Design review of a nanobody against a Ruminococcus HicB family protein

The starting design is a 112-residue nanobody set against a predicted nuclease of the RNase H fold, from the HicB family of Ruminococcus; the target sequence may be a single domain of that protein. Every structure here is a prediction and every outcome is inferred from such predictions, with nothing measured.

Target sequence: MAKYAYPAIFKAEKSGYSVSFPDISGCFTQGDTLEEAKDNSKDALCLMLYDIEEKGEAIPEVSKLKEIQAKCKDIACIINCDTSEYRSHFKKLGLH

Starting nanobody sequence: EVQLVESGGGLVQAGGSLRLSCVASGITSGLLYMAWYRQPPGNERDWVATIGIRRISYADSVKGRFTVSRDNAKNTLYLQMNSLEPEDTATYYCWDLLHQIWGQGTLVTVSS

Co-folded model of the target and the binder:
Amino acid sequence: MAKYAYPAIFKAEKSGYSVSFPDISGCFTQGDTLEEAKDNSKDALCLMLYDIEEKGEAIPEVSKLKEIQAKCKDIACIINCDTSEYRSHFKKLGLH
Amino acid sequence: EVQLVESGGGLVQAGGSLRLSCVASGITSGLLYMAWYRQPPGNERDWVATIGIRRISYADSVKGRFTVSRDNAKNTLYLQMNSLEPEDTATYYCWDLLHQIWGQGTLVTVSS
């Protein structure tokens, strides 16, 4: 079980922020504030990486934050994820 | 082969309540990270609420009026909508992050 860090792009919208991960296809979420969007993105990232771990697929390469930020005017920052911590929450949902 | 089907939409007067359901089929993992979106007529799709493993979050416009919940035994996601306003008129969609799929939507119309 591993700790990960991936860059995320936070695009300001009329009502909050939308978040995407350049290195994780289809991984997106939203939040009403930047802080909420960061928290939601941690969950989204962890779930996608957990799924990759469970399938035994290759972990995506991580783009450099500076390169991502150079390509867009949106806020870019690193989101950290610990899949071992995230797995403990599955038991609370009754997942066996 | 995963499918999401929303239901529970309809016509309601302002101040009223509705409960939407989103039934998932073909899922064995449970409903891990789900969201509700809505698309007002002639407008873009807006985020409403997200229910993940650790947390639940709401768009500011619906906080205190809408409640999202899930029942993993029935593979069903719910949206309880109270104190409805005409501005809540939209087609409501559920989204599953893990399977990257949308439902087909259920129309909610709030009359003044």

Residues are numbered sequentially along each chain, not by an antibody scheme. The binder lies across the target helix that carries Asp39, Asn40, Asp43, Ala44, Leu47 and Met48. From CDR1, Leu32 and Tyr33 rest against this helix. From CDR2, Arg54 and Arg55 form salt bridges with its aspartates, while Ile53 reaches a second target helix around Tyr86 and Phe90. From CDR3, Leu97 and Leu98 cover the stretch from Ala44 to Asp51. The framework also takes part, with Tyr37 and Trp47 meeting the target strand at Gln30. Each variant is made from the current lead and compared with it, and swaps always refer to the binder.

The predicted binding verdict on L97N is much worse. In the starting design, Leu97 of CDR3 lies against the target's Ala44 and Met48, whereas the asparagine variant cannot be placed on the target with confidence. Asparagine is close to leucine in size but polar, so the likely problem is an amide on a surface that offers it little hydrogen bonding. The starting design remains the lead.

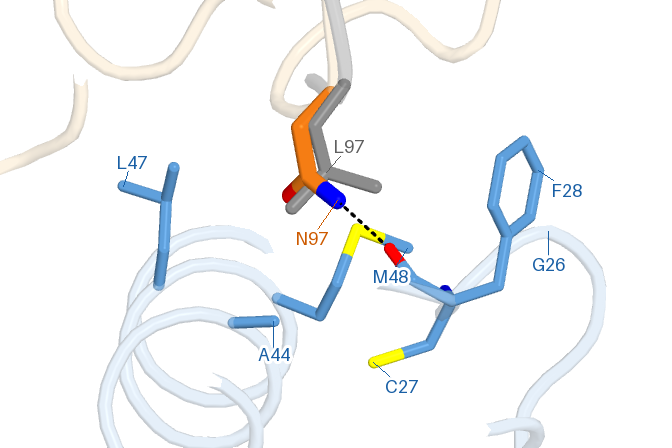
L97N beside the target's Phe28, Ala44, Leu47 and Met48, with the old side chain in gray, the new one in orange and target residues in blue. Each close-up shows one of several predicted models, with close polar atoms joined by dashes; the description keeps to bonds found in a majority of the models.

With L97I, the modelled interaction with the target suffers badly. Again no reliable binding arrangement emerges to replace the leucine's contacts with Ala44 and Met48. Isoleucine is just as hydrophobic but branches nearer the backbone, which suggests that shape matters here as well as polarity. Leu97 stays.

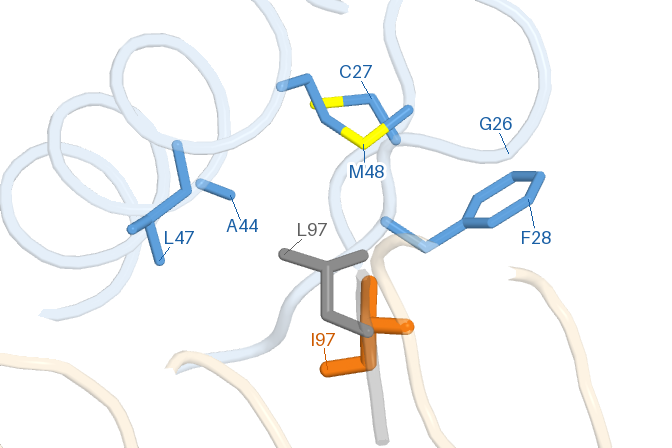
L97I, shown with target residues including Gly26, Phe28, Ala44 and Met48.

A59S leaves predicted binding essentially unchanged. Both alanine and serine at this CDR2 position only graze the target's Asp32, although the neighbouring binder residue Asp60 now sits more closely against it. The added hydroxyl finds no partner on the target, and the swap is not kept.

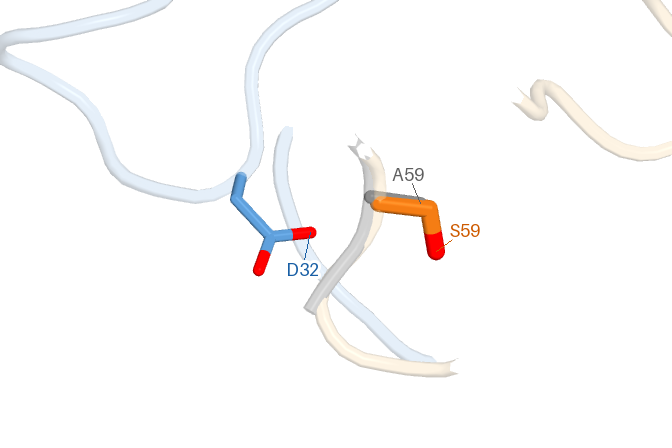
A59S near the target's Asp32.

With R55T, affinity for the target is expected to increase. Arg55 of CDR2 forms a salt bridge with the target's Asp39 and a hydrogen bond to Asn40. Threonine gives these up but stays against Asp39 and Asp43, and hydrogen-bonds to Asp43 through both side chain and backbone. The binder's Ile53 gains a backbone hydrogen bond to Asp43 too, and its Arg54 switches its salt bridge from Asp43 to Asp39. A short polar residue seems to let the loop settle around Asp43, which may be worth more than a flexible charged side chain. This variant becomes the current lead.

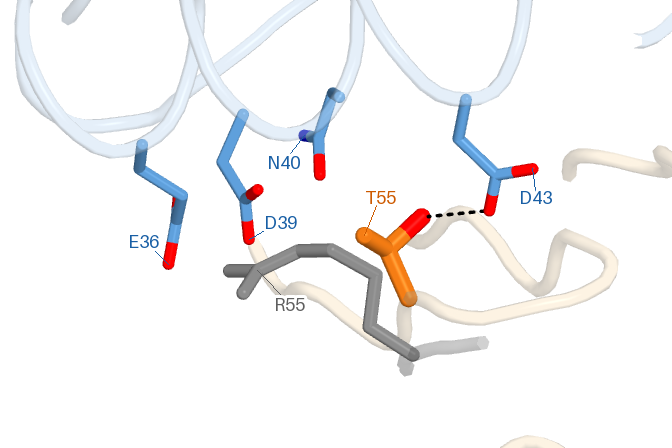
R55T among the target's Glu36, Asp39, Asn40 and Asp43.

The computed outcome of Y33R for engagement of the target is a large loss. Tyr33 of CDR1 hydrogen-bonds to the target's Thr29 and the backbone of Asn40, and lies over Asp43, Ala44 and Leu47. With arginine, the prediction finds no dependable pose. Although Asp43 is nearby, a long charged side chain is probably hard to accommodate on this partly hydrophobic patch. The swap is dropped.

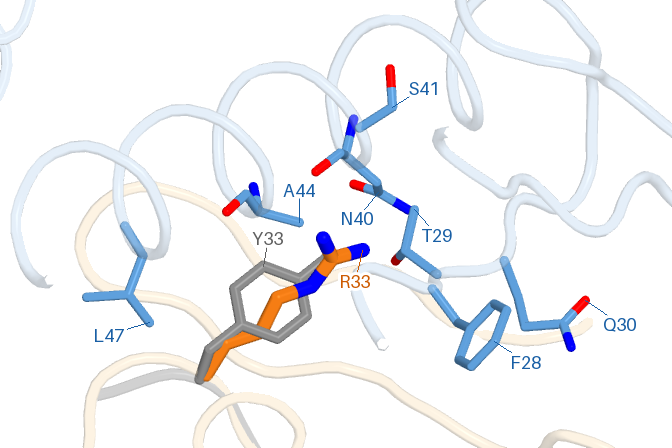
Y33R laid onto the earlier design's pose, with the target's Thr29, Asn40, Ala44 and Leu47.

L97I, now on the lead that carries Thr55, is flagged for a large predicted loss of affinity. This time there is a pose to inspect: isoleucine keeps the contact with the target's Ala44 but loses Met48. The binder's Arg54 regains its salt bridge to Asp43, without rescuing the variant. The lost contact supports the idea that leucine's shape spans this site better, and the lead keeps it.

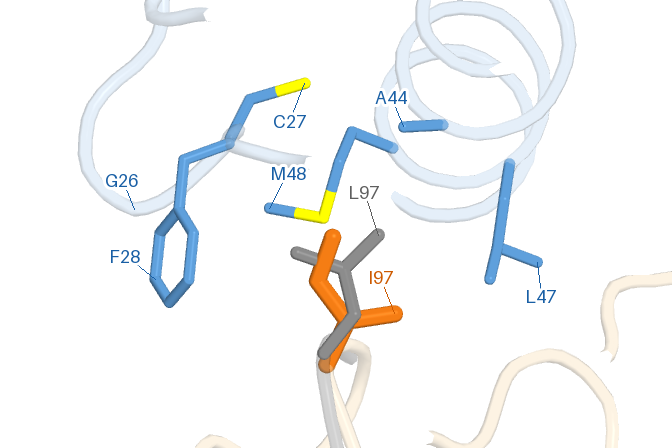
L97I with the target's Phe28, Ala44, Leu47 and Met48.

For Y58F, the predicted binding verdict is steady. Either ring at this CDR2 position makes only marginal contact with the target's Asp32 and Glu36, so the hydroxyl appears to contribute little. The binder's Tyr33 and Tyr37 lose some packing against Thr29 and Gln30, respectively, at no evident cost. The lead is unchanged.

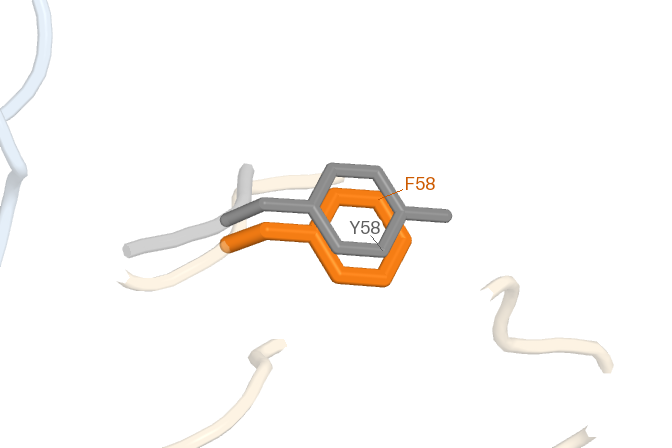
Y58F, with no target residue close enough to be drawn.

With L97W, the predicted interaction suffers severely. The leucine's fit against the target's Ala44 and Met48 gives way to a complex that cannot be modelled with confidence. The indole is presumably too bulky for the space. A polar residue, a differently branched one and a larger one have all fared badly here, and Leu97 is retained.

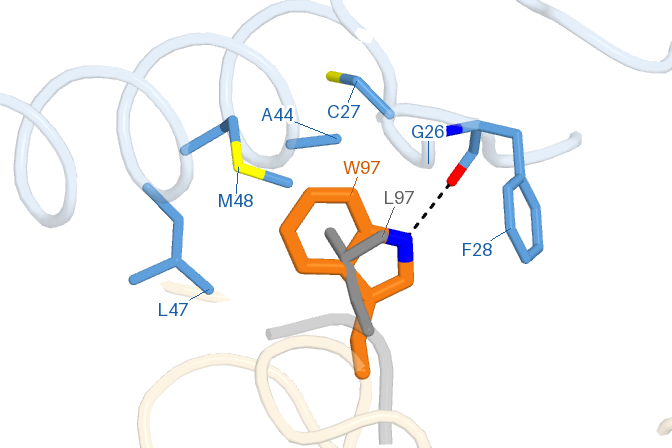
L97W next to the target's Gly26, Phe28, Ala44 and Met48.

I53R is predicted to weaken binding greatly. Ile53 of CDR2 nestles against the target's Tyr86, His89, Phe90 and Leu93, while its backbone bonds to Asp43. The arginine variant has no trustworthy pose. This largely aromatic and hydrophobic patch plausibly suits a compact nonpolar side chain better than a long charged one, and the swap is set aside.

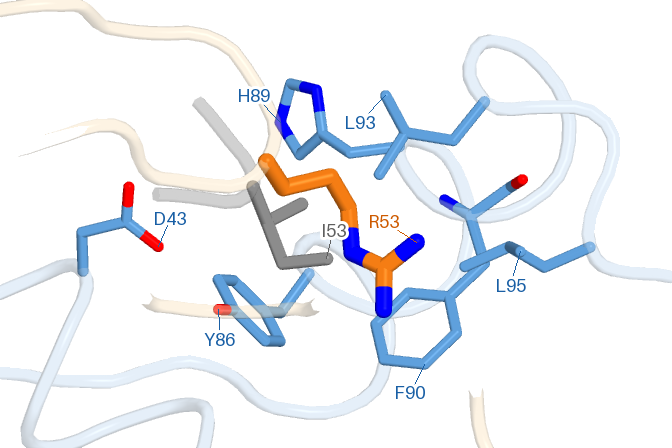
I53R laid onto the earlier design's pose, facing the target's Tyr86, His89, Phe90 and Leu93.

With Y33N, modelled affinity rises. Asparagine gives up the tyrosine's hydrogen bonds and only brushes the target's Asp43, Ala44 and Leu47. Elsewhere, the binder's Leu97 gains contact with Leu47, Lys63 forms a salt bridge with Glu36, and Arg54 trades Asp39 for Glu85. The contacts at position 33 do not explain the gain. One reading, consistent with the arginine result, is that a small neutral residue leaves room for the surrounding loops to seat better. Y33N joins R55T in the current lead.

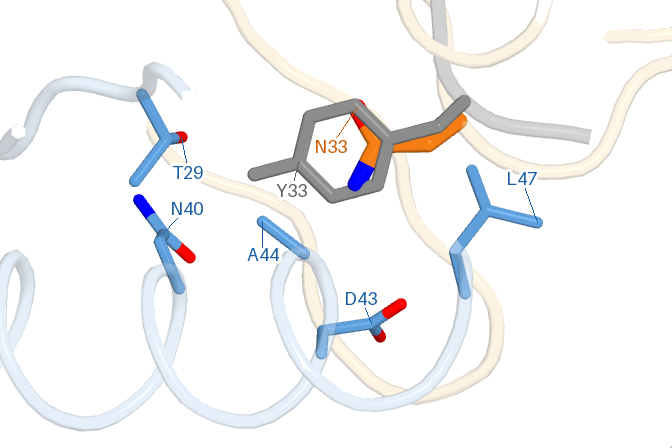
Y33N with the target's Thr29, Asn40, Asp43, Ala44 and Leu47.

The predicted outcome of T50V/S57F is a large loss of engagement. In CDR2, Thr50 is only lightly in touch with the target's Thr29, and Ser57 hydrogen-bonds to Asn40. Valine now presses on Asn40, and phenylalanine spreads over Glu36, Asp39 and Asn40 without that bond. The binder also loses the Leu32 contact with Phe90 and the Arg54 salt bridge to Glu85. Covering polar groups with nonpolar side chains is a likely cost, though this variant cannot divide it between the swaps. Neither is kept.

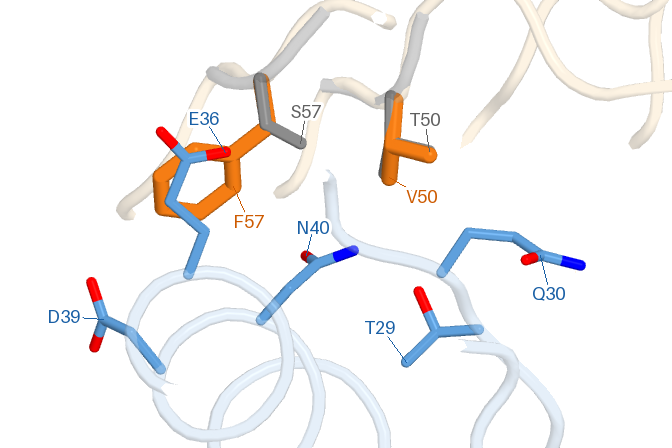
T50V/S57F beside the target's Thr29, Gln30, Glu36, Asp39 and Asn40.

S57L is flagged for a steep drop in predicted affinity. Leucine lies against the target's Glu36 and Asn40 but cannot make the serine's hydrogen bond. New contacts from the binder's Thr50 to Asn40 and from the Thr55 backbone to Asp43 do not compensate. A bulky hydrophobic residue at 57 is therefore enough to do harm alone, probably because Asn40 needs a polar partner. Ser57 stays, and the effect of T50V by itself remains unknown.

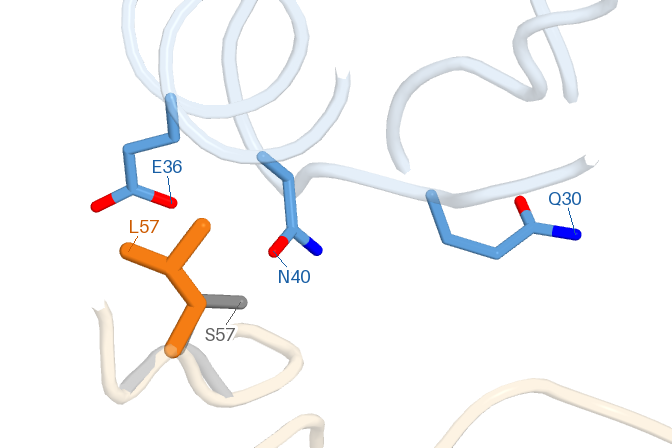
S57L near the target's Gln30, Glu36 and Asn40.

On S29R/R54F, the computed binding verdict is improved. Ser29 of CDR1 scarcely reaches the target's Leu95, whereas arginine extends along Tyr50 and Glu54 and forms a salt bridge with Asp51. In CDR2, Phe54 gives up the salt bridge to Glu85 but keeps the backbone bond to Asp43, and fits between the helices against Lys42, Asp43, Cys46, Glu85, Tyr86 and His89. The binder's Leu32 also gains Tyr50, while Trp47 and Lys63 lose contact with the target's Asp32. A charge beside an acidic patch and a ring in a groove both make chemical sense, but neither can take the credit alone. Both pass into the current lead.

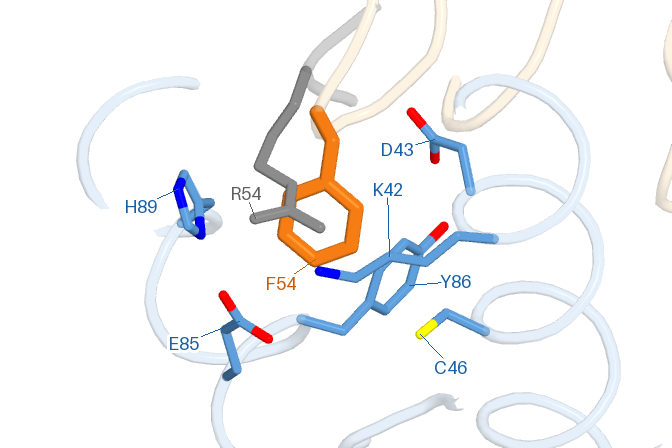
R54F among the target's Lys42, Asp43, Cys46, Glu85, Tyr86 and His89.

With Q100L, the modelled interaction is largely unaffected. Gln100 of CDR3 rests on the target's Gly26 and hydrogen-bonds to its backbone, and leucine keeps only the packing. The binder's Trp47 and Lys63 recover their contacts with Asp32. The lost bond seems either dispensable or offset by these gains, and the lead retains Gln100.

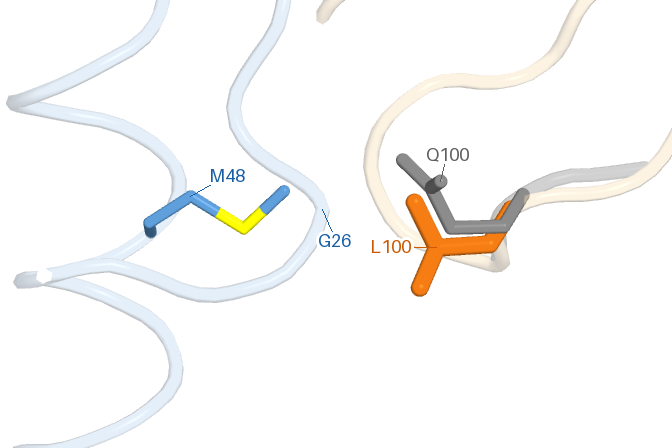
Q100L with the target's Gly26 and Met48.

F54R/Q100N is expected to weaken binding sharply. Arginine at 54 keeps the backbone bond to the target's Asp43 and the contact with His89, but loses the rest of the ring's packing and does not recover the Glu85 salt bridge. Asn100 makes no consistent contact with the target. Since position 100 tolerates losing its hydrogen bond in Q100L, removing Phe54 is the likelier cause, although the swaps are not separated. Both are discarded.

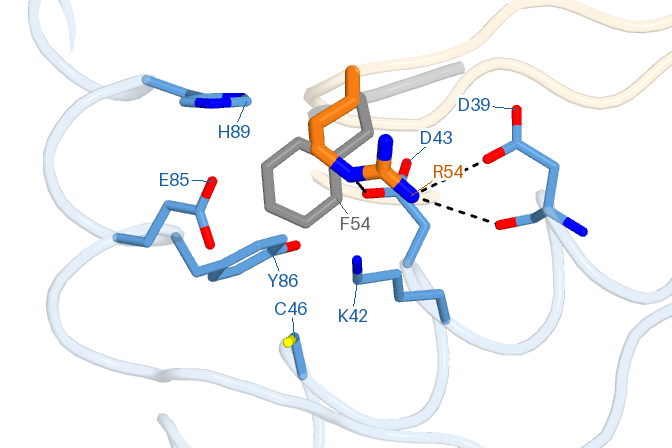
F54R with the target's Asp39, Lys42, Asp43, Cys46, Glu85, Tyr86 and His89.

With G52N, predicted affinity decreases. Gly52 of CDR2 hardly meets the target's Asp43, while asparagine packs against it and hydrogen-bonds to Asn40. The binder's Asn33 also gains a bond to Asp43. However, its Arg29 shifts from Asp51 to Glu54, Leu32 loses Tyr50, and Tyr37 loses its bond to Gln30. Adding a side chain here appears to disturb the wider fit by more than the local bonds repay, so Gly52 stays.

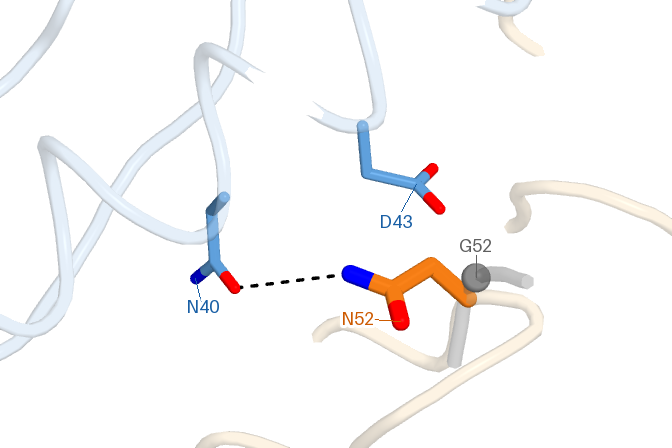
G52N beside the target's Asn40 and Asp43.

For G30Q/I53G, the modelled outcome is a loss of engagement. Gln30 in the binder's CDR1 reaches the target's Leu95 and His96 and bonds to the His96 backbone, where glycine made almost no contact. Gly53 makes backbone bonds to Asp43 and His89 but gives up the isoleucine's packing on Tyr86, His89 and Phe90. The binder's Arg29 and Leu32 also come away from Tyr50, and Phe54 from Cys46. Vacating the aromatic patch is a plausible cause, though G30Q may contribute. Neither swap is carried forward.

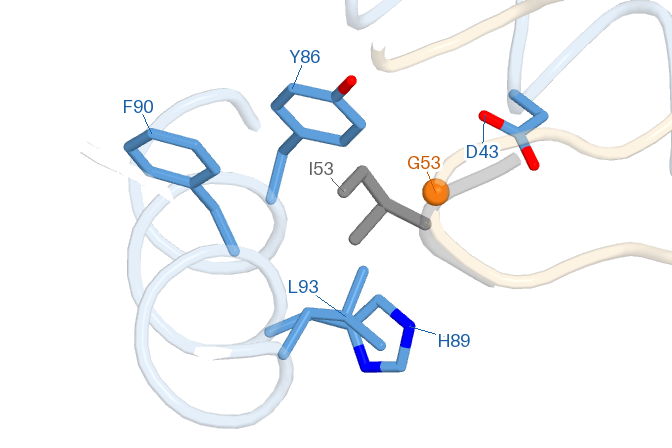
I53G facing the target's Asp43, Tyr86, His89, Phe90 and Leu93.

I53R, made on the lead that now includes Phe54, is flagged for a major predicted loss of affinity. Arginine keeps the isoleucine's contacts with the target's Asp43, Tyr86, His89 and Phe90, and adds a bond to the His89 backbone. Yet the binder shifts on the target, with Arg29 and Leu32 losing Tyr50 and Tyr37 losing its bond to Gln30. The longer side chain seems to fit only at the expense of the overall pose, and Ile53 is kept.

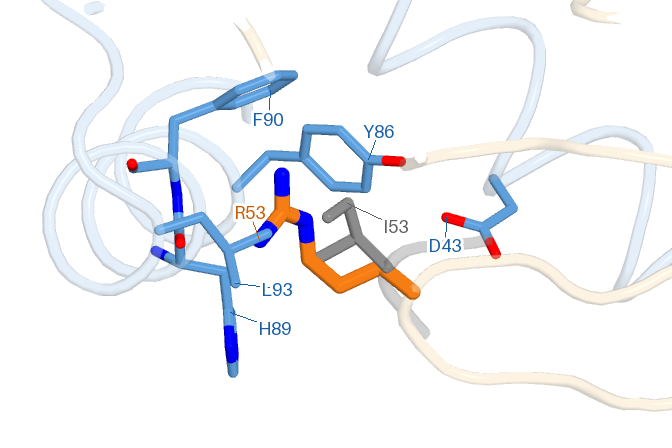
I53R against the target's Asp43, Tyr86, His89, Phe90 and Leu93.

The best design overall is S29R/Y33N/R54F/R55T. It is predicted to bind far better than the starting design, and its interface is modelled with confidence.

Final nanobody sequence: EVQLVESGGGLVQAGGSLRLSCVASGITRGLLNMAWYRQPPGNERDWVATIGIFTISYADSVKGRFTVSRDNAKNTLYLQMNSLEPEDTATYYCWDLLHQIWGQGTLVTVSS

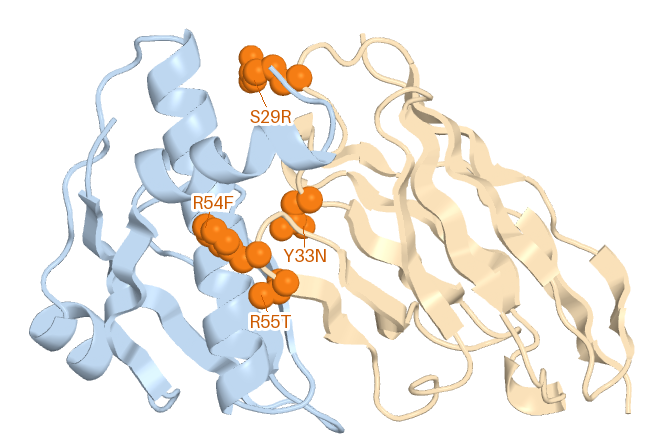
The whole final complex, with the target in pale blue, the binder in pale orange and the side chains that differ from the start as orange spheres.

The predictions favor a binder that matches each part of this target with closely fitting side chains. On the hydrophobic side, they favor leucine at 97 against the target's Ala44, Leu47 and Met48, and isoleucine at 53 against Tyr86, His89 and Phe90. They also favor phenylalanine at 54 in the groove between the helices and arginine at 29 beside Asp51 and Glu54, with the caveat that these arrived together. Around the target's Asp39, Asn40 and Asp43, small neutral residues do best: threonine at 55, serine at 57, glycine at 52 and asparagine at 33, with the CDR2 backbone bonding to Asp43. The binder's Leu32, Tyr37, Trp47 and Leu98 support the interface but are untested, while positions 58, 59 and 100 tolerate the single swaps tried without gain.

The predictions argue against arginine at 33 or 53, bulky hydrophobic residues at 57, and replacing Leu97, even with isoleucine. They also argue against accepting a new local contact that loosens the rest of the interface, especially the binder's hold on the target's Tyr50 and Gln30.